Swapping side chains on a minibinder for a MarR family regulator

The target was a MarR family transcriptional regulator from Gammaproteobacteria, possibly a single domain of the full protein. The modelled binding site spanned several helices and nearby loops, mixing hydrophobic side chains with polar and acidic ones. Against it lay a 69-residue binder made of two helices.

Target sequence: MQESGSRLNNETSDKTVSKPQSAPNAFGNRRYLDLLIALRKIIRAIDLYSKKISKDTGLTGPQLMVLNEIQLHDSIMVKQLADNINLSPATVTSILDRLEDKSLVERQRSKSDKRRLKLHLTPTGEAILEKAPQLLQHHFIQRFEALEQWEQSQMLANVQHIATMMDAENIDASPLLDLSELPYSAK

Starting binder: SNEEELRELERQIRSARRQLRELGRQIRRAVERGDEEEAEDLRRKFFNGVIMLIFMILEYERVLEELEQ

Here is the predicted structure of the unmutated complex.
């Protein structure tokens, strides 16, 4: 005797405390679950990259991003760097202090205006940046830049839209803080 | 100390989230003006900000684990 579809939802005996897998809406939530899985894969990839950076170089992700921005913008000033990477000037200064202690960056006052500090990578800073970022960023960046302009624009717009919806729903960055609570644990 | 580092990371995370909200508003205004070049430039900056935010949150979790040991 075939089991009827009405018994597939044995876990829905209490609708007020039932998990989202209650029968009426399980099918309607599939695209949302697929989105969460995709986001979790992205977060996991970034986490693995962050751990590899730390193991290989002793740097944090933010430290690496600061180094990369200095490389991209020769002689960038602290205020402009902070604006480009969405950090306060105080935060950027703290990161720069750590990077200078490691001899990866130099801060030089402009001869024409000593209130202006210009940022440069040392040779050691350049070597570390070329090693770590190119192993992970290079592969993804090359694939992204090989896309047509409209595809690039569509991807950027989709990321912005997803992030805005999560923030507007009062869904903060908690999924990133609660990696262990995601439905699928990475092995 | 690890406690000071956690407070700093919390401030950085809150600031990064506020800046992403502001970028989102700027993107909306650029789209409404039909300035697609500006909107695209702002979206690239938005993406970099999302990546930075994720790194900060991961660092926060790592420091928190060290403090709890």
């Amino acid at each position: 005797m075939q089991e009827s579809g009405s018994r597939l939802n044995n876990e829905t005996s209490d609708k007020t405390v039932s998990k989202p897998q209650s029968a009426p809406n399980a099918f309607g939530n599939r695209r949302y679950l697929d989105l969460l899985i995709a986001l979790r894969k992205i977060i996991r990839a970034i986490d693995l990259y962050s751990k590899k950076i730390s193991k290989d170089t002793g740097l944090t992700g933010p430290q690496l991003m600061v180094l990369n921005e200095i490389q991209l913008h020769d002689s960038i000033m602290v205020k402009q760097l902070a604006d480009n990477i969405n950090l306060s000037p105080a935060t950027v200064t703290s990161i720069l202090d750590r990077l200078e202690d490691k001899s990866l960056v130099e801060r030089q006052r402009s001869k024409s205006d000593k209130r202006r500090l210009k940022l440069h990578l040392t040779p050691t800073g350049e070597a570390i940046l070329e090693k770590a970022p190119q192993l992970l960023q290079h592969h993804f960046i090359q694939r992204f830049e090989a896309l047509e302009q409209w595809e690039q624009s569509q991807m950027l717009a989709n990321v912005q839209h997803i992030a805005t919806m999560m923030d507007a729903e009062n869904i903060d960055a908690s999924p990133l803080l609660d990696l262990s609570e995601l439905p699928y644990s990475a092995k | 100390s690890n406690e000071e580092e956690l407070r700093e990371l919390e401030r950085q995370i809150r600031s990064a989230r506020r800046q992403l909200r502001e970028l989102g508003r700027q993107i909306r205004r650029a789209v409404e003006r039909g300035d697609e070049e500006e909107a695209e430039d702002l979206r690239r900056k938005f993406f970099n900000g999302v990546i930075m935010l994720i790194f900060m949150i991961l660092e926060y979790e790592r420091v928190l684990e060290e403090l709890e040991q």

Nothing was measured in a lab: every structure and every outcome here was computed. Each mutant carried one swap and was compared with the incumbent, the best design up to that point. Swaps always refer to the binder, and residues of the target are marked as such.

1. K45R, in the second helix, made the modelled interaction stronger. Lysine had rested against target N84, whereas arginine reached both D83 and N84. Its broad, positively charged tip plausibly suited this acidic, polar patch. Binder N48 also gained a hydrogen bond to the backbone of target N84, and binder I54 met target I43. This mutant became the incumbent.

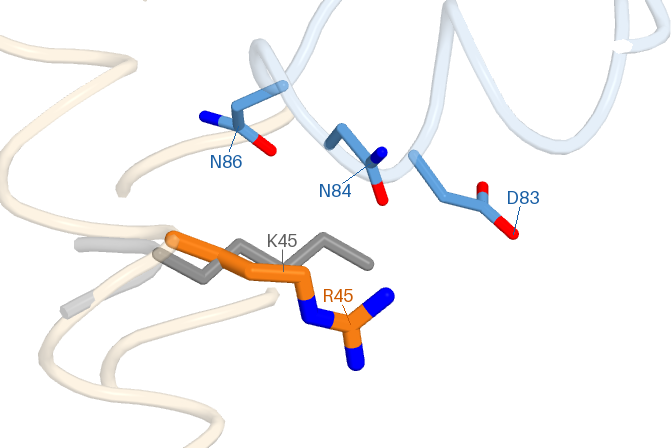
K45R beside target D83, N84 and N86, with the old side chain in gray, the new one in orange and target residues in blue. In every panel, a dashed line is a polar contact in that particular model; a bond that most other predictions lack is treated as absent in the text.

2. L53F, also in the second helix, underperformed in silico. Neither leucine nor phenylalanine kept a steady contact with the target, so the ring added bulk without finding a partner. Binder Y60 did gain packing against target L182, and the contacts left the decline unexplained. L53 stayed.

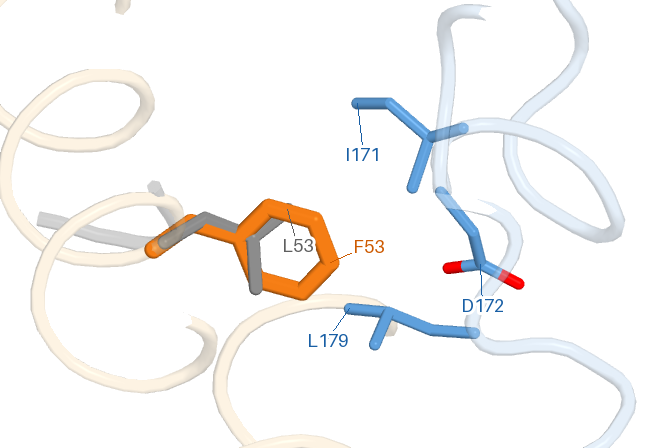
L53F with target I171, D172 and L179.

3. F55K left the binder far less likely to bind, by the model. From the second helix, phenylalanine had nestled among target I46, Y49, S50, G61, P62 and M65. With lysine, the model could no longer place the binder reliably. The likely reason was that a flexible, charged chain made a poor substitute for a flat ring in a largely nonpolar pocket. The swap was discarded.

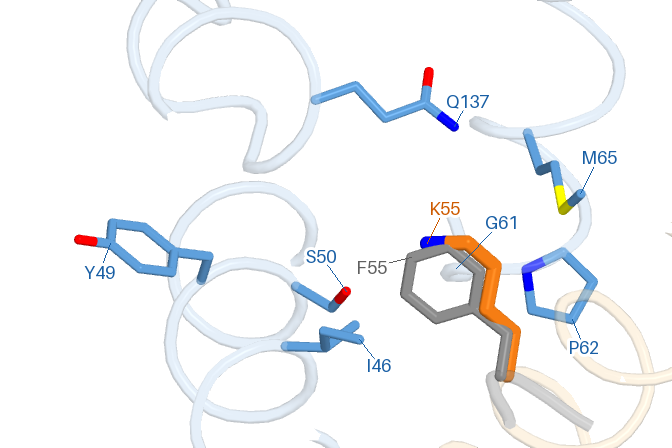
F55K with target I46, Y49, S50, G61, P62, M65 and Q137.

4. With L58N, one helical turn further along, the modelled interaction got weaker. Leucine had lain against target I46 and D47, but asparagine only grazed D47 and S50. Binder I51 lost its contact with target M65 too. A polar amide probably could not replace the hydrophobic cover that leucine gave target I46, and L58 was retained.

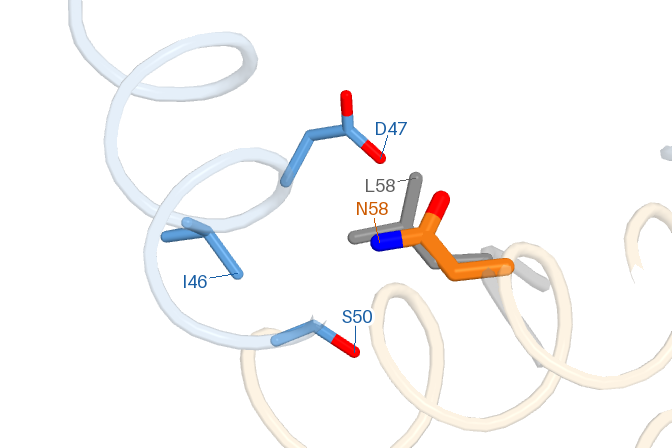
L58N with target I46, D47 and S50.

5. E10L, in the first helix, was expected to hurt binding. Neither side chain engaged the target steadily, yet contacts disappeared elsewhere: binder F47 with target V159, and binder I54 with target I43. Glutamate generally suits an exposed helix face better than leucine does, but the link to those distant losses was unclear. The incumbent stood.

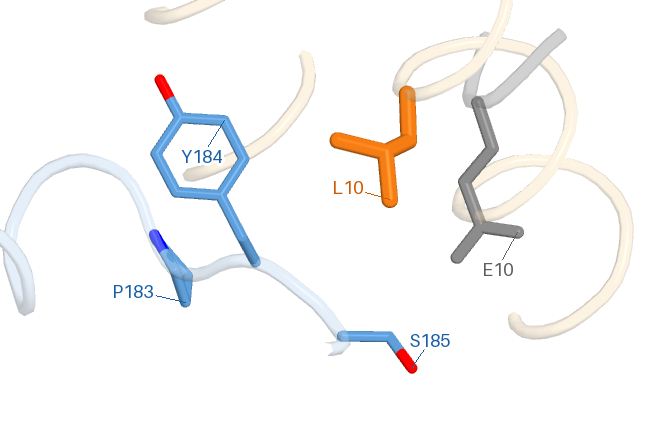
E10L with target P183, Y184 and S185.

6. R43K, in the second helix, underperformed in silico. Arginine had lain across target L156 and A157, while lysine touched only L156. The binder shifted, and its F47 came away from target L156 and V159. Since both side chains are positive, the result suggested that arginine's reach and flat tip mattered here beyond its charge. R43 was kept.

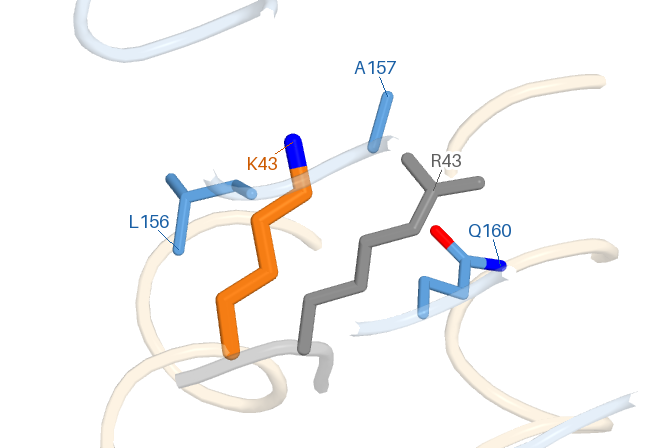
R43K with target L156, A157 and Q160.

7. L53Y was less likely to bind than the incumbent, by the model. Tyrosine, like leucine, found no lasting partner on the target. The binder moved, and its F55 lost contact with target Y49. With both aromatic swaps faring worse, position 53 appeared to accommodate a ring poorly, with or without a hydroxyl. Leucine again remained.

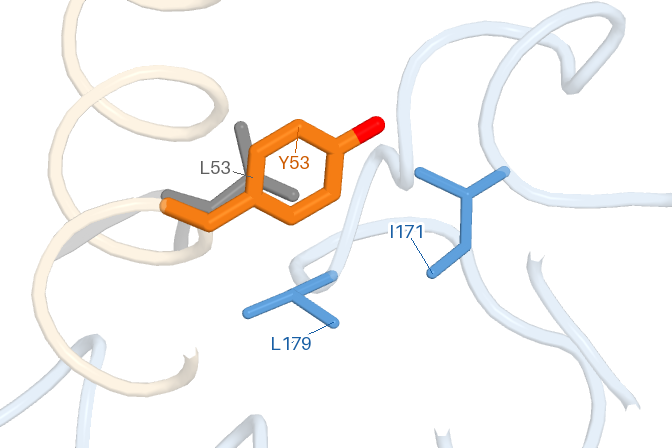
L53Y with target I171 and L179.

8. R45G weakened the modelled interaction. Arginine's contacts with target D83 and N84 vanished, and glycine merely brushed target N86. The other gains from K45R went too: the hydrogen bond from binder N48 to the target N84 backbone, and the packing of binder I54 on target I43. This supported the idea that a long side chain at position 45 helped seat the second helix. Arginine stayed.

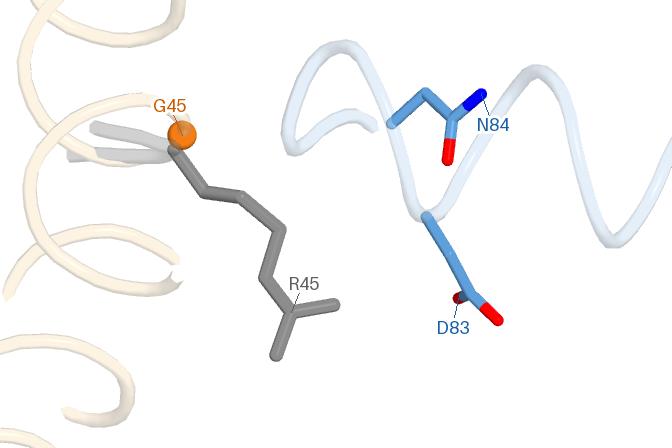
R45G with target D83 and N84.

9. G49L, in the second helix, performed about the same in silico. Glycine had hardly reached target I85 and N86, whereas leucine settled against target L87. New hydrogen bonds joined binder E8 to target S94, and binder R45 to target N86 and the D83 backbone. However, binder N48 lost its bond to the target N84 backbone, and binder I51 and M52 parted from target M65 and I85, respectively. Gains and losses seemed to cancel, and the swap was not adopted.

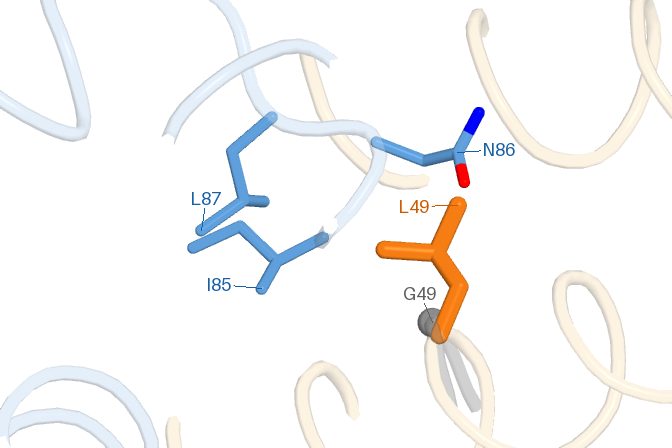
G49L with target I85, N86 and L87.

10. Q19M, in the first helix, was expected to help binding. Both glutamine and methionine lay against N86 in a target loop, and binder E8 gained a hydrogen bond to target S94. Methionine has a similar length without the polar amide, so it may have been easier to bury against the loop, although its own contacts did not establish that. The incumbent now carried K45R+Q19M.

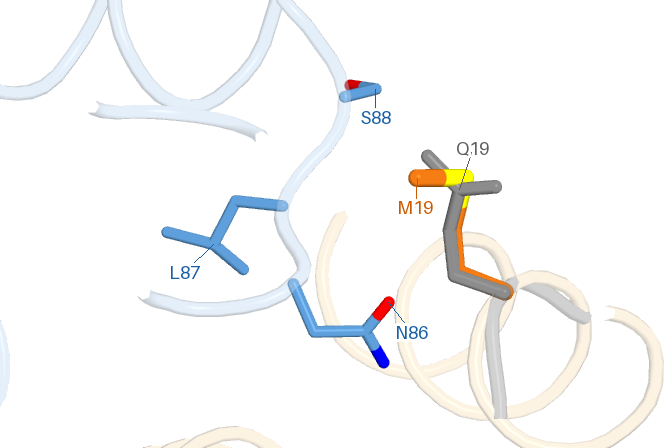
Q19M with target N86, L87 and S88.

11. E40V, in the second helix, made binding less likely, by the model. Glutamate had touched and hydrogen-bonded to target S153, but the short, nonpolar valine held no steady contact. Binder I51 traded target M65 for I46, while binder F46 and F47 lost target A163 and V159, respectively. The polar link may have steadied the neighboring hydrophobic packing. E40 was retained.

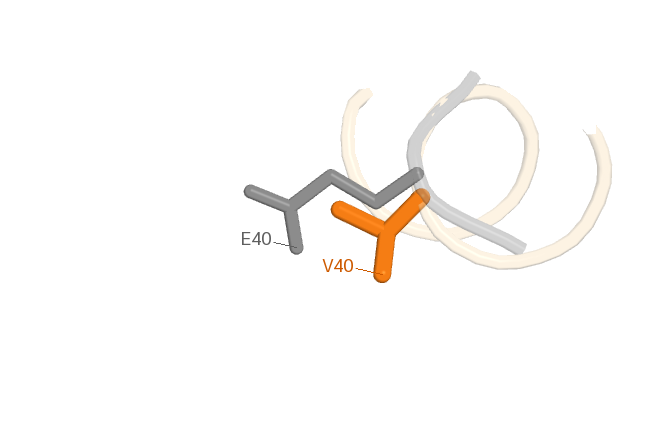
E40V, with the old binder laid onto the new pose and no target residue close enough to draw.

12. E61R, late in the second helix, outperformed the incumbent in silico. Glutamate had rested on target L177, and arginine lay against target L179 instead. Binder Y60 gained target L182, while the hydrogen bond between binder E8 and target S94 disappeared. This stretch of the target mixes leucines with the acidic D178 and E181, so a long, positive side chain plausibly fitted better, though no salt bridge was seen. The incumbent became K45R+Q19M+E61R.

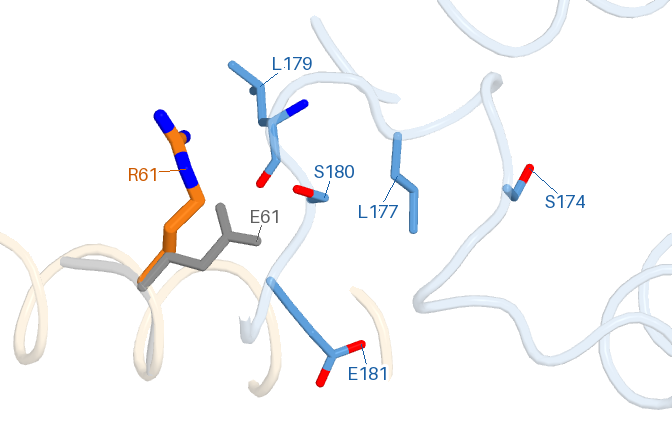
E61R with target S174, L177, L179, S180 and E181.

13. R17I, in the first helix, made the modelled interaction much weaker. In the incumbent, arginine had formed a salt bridge with target E181; isoleucine touched target A168 instead. The binder shifted, separating its I27, R43 and F46 from target Q160, A157 and A163, respectively. A new salt bridge between binder R44 and target E145 did not compensate. R17 appeared to act as a charged anchor for the whole arrangement, and it stayed.

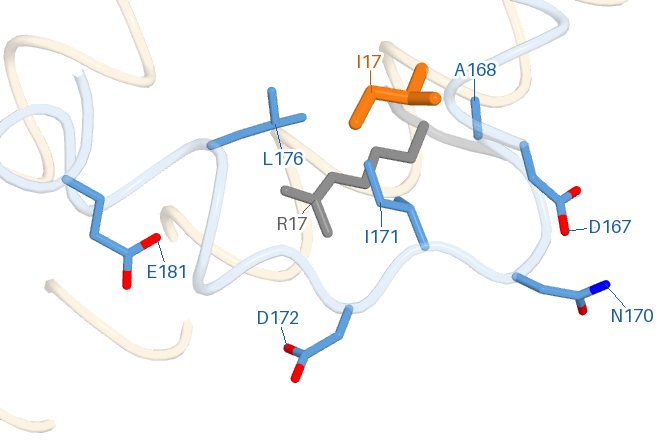
R17I with target D167, A168, N170, I171, D172, L176 and E181.

14. I51L, in the second helix, left the modelled interaction essentially unchanged. Isoleucine had packed against target M65, and leucine reached both M65 and I46. The two side chains share size and hydrophobicity, and this spot apparently accepted either shape. The added contact brought no clear benefit, so I51 remained.

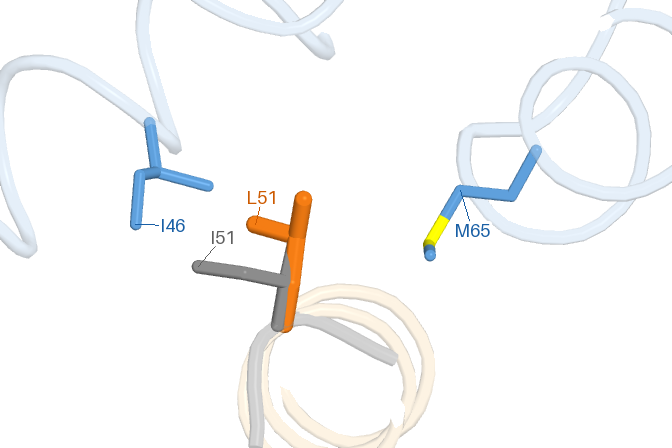
I51L with target I46 and M65.

15. L20G, in the first helix, was more likely to bind, by the model. Leucine and glycine both made only glancing contact with target N86, but their neighbors changed. Binder S15 gained a hydrogen bond to target S88, and the backbone of binder M19 gained one to target N86. Glycine usually destabilizes a helix, but here removing bulk may have let the helix settle against the loop. The swap was carried forward.

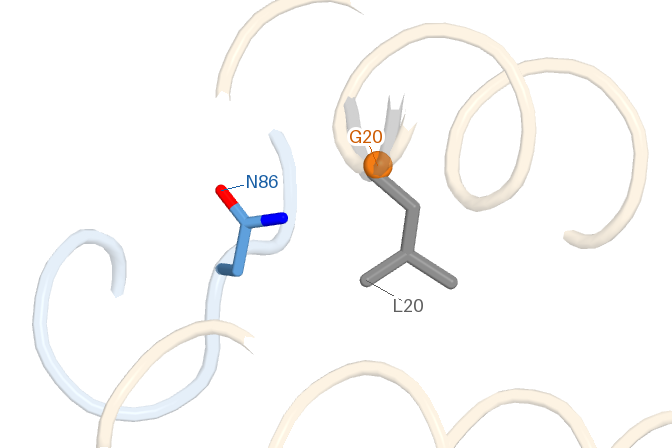
L20G with target N86.

The best design overall was K45R+Q19M+E61R+L20G. It far outperformed the starting binder in silico, and its interface was predicted with confidence.

Final binder: SNEEELRELERQIRSARRMGRELGRQIRRAVERGDEEEAEDLRRRFFNGVIMLIFMILEYRRVLEELEQ

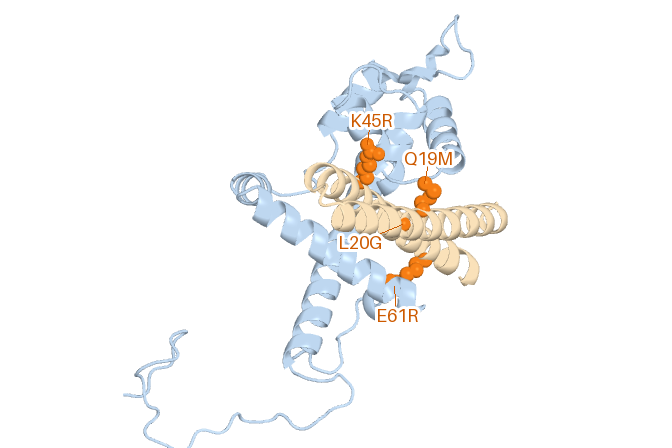
The final complex, with the target in pale blue, the binder in pale orange and side chains that differ from the start as orange spheres.

The predictions favored a hydrophobic center on the binder's second helix. F55 filled the pocket around target I46, Y49, P62 and M65, L58 covered target I46, and either isoleucine or leucine served at position 51. Binder M52, F46 and F47 extended this packing in the final model, though they were never swapped.

Around that center, the model preferred long, charged side chains. These were arginine at 17 for an acidic partner (target D167 in the final complex), at 43 across target L156 and A157, at 45 beside target D83 and N84, and at 61, where it finally hydrogen-bonded to the target L177 backbone. Glutamate at 40 supplied a hydrogen bond to target S153. Against the target loop from N86 to S88, the favored pair was methionine at 19 and glycine at 20.

The swaps to avoid, by these predictions, were lysine at 55 and isoleucine at 17 above all. Asparagine at 58, valine at 40, lysine at 43 and glycine at 45 were also expected to hurt. So were rings at 53 and leucine at 10, where the added nonpolar surface found no steady partner on the target.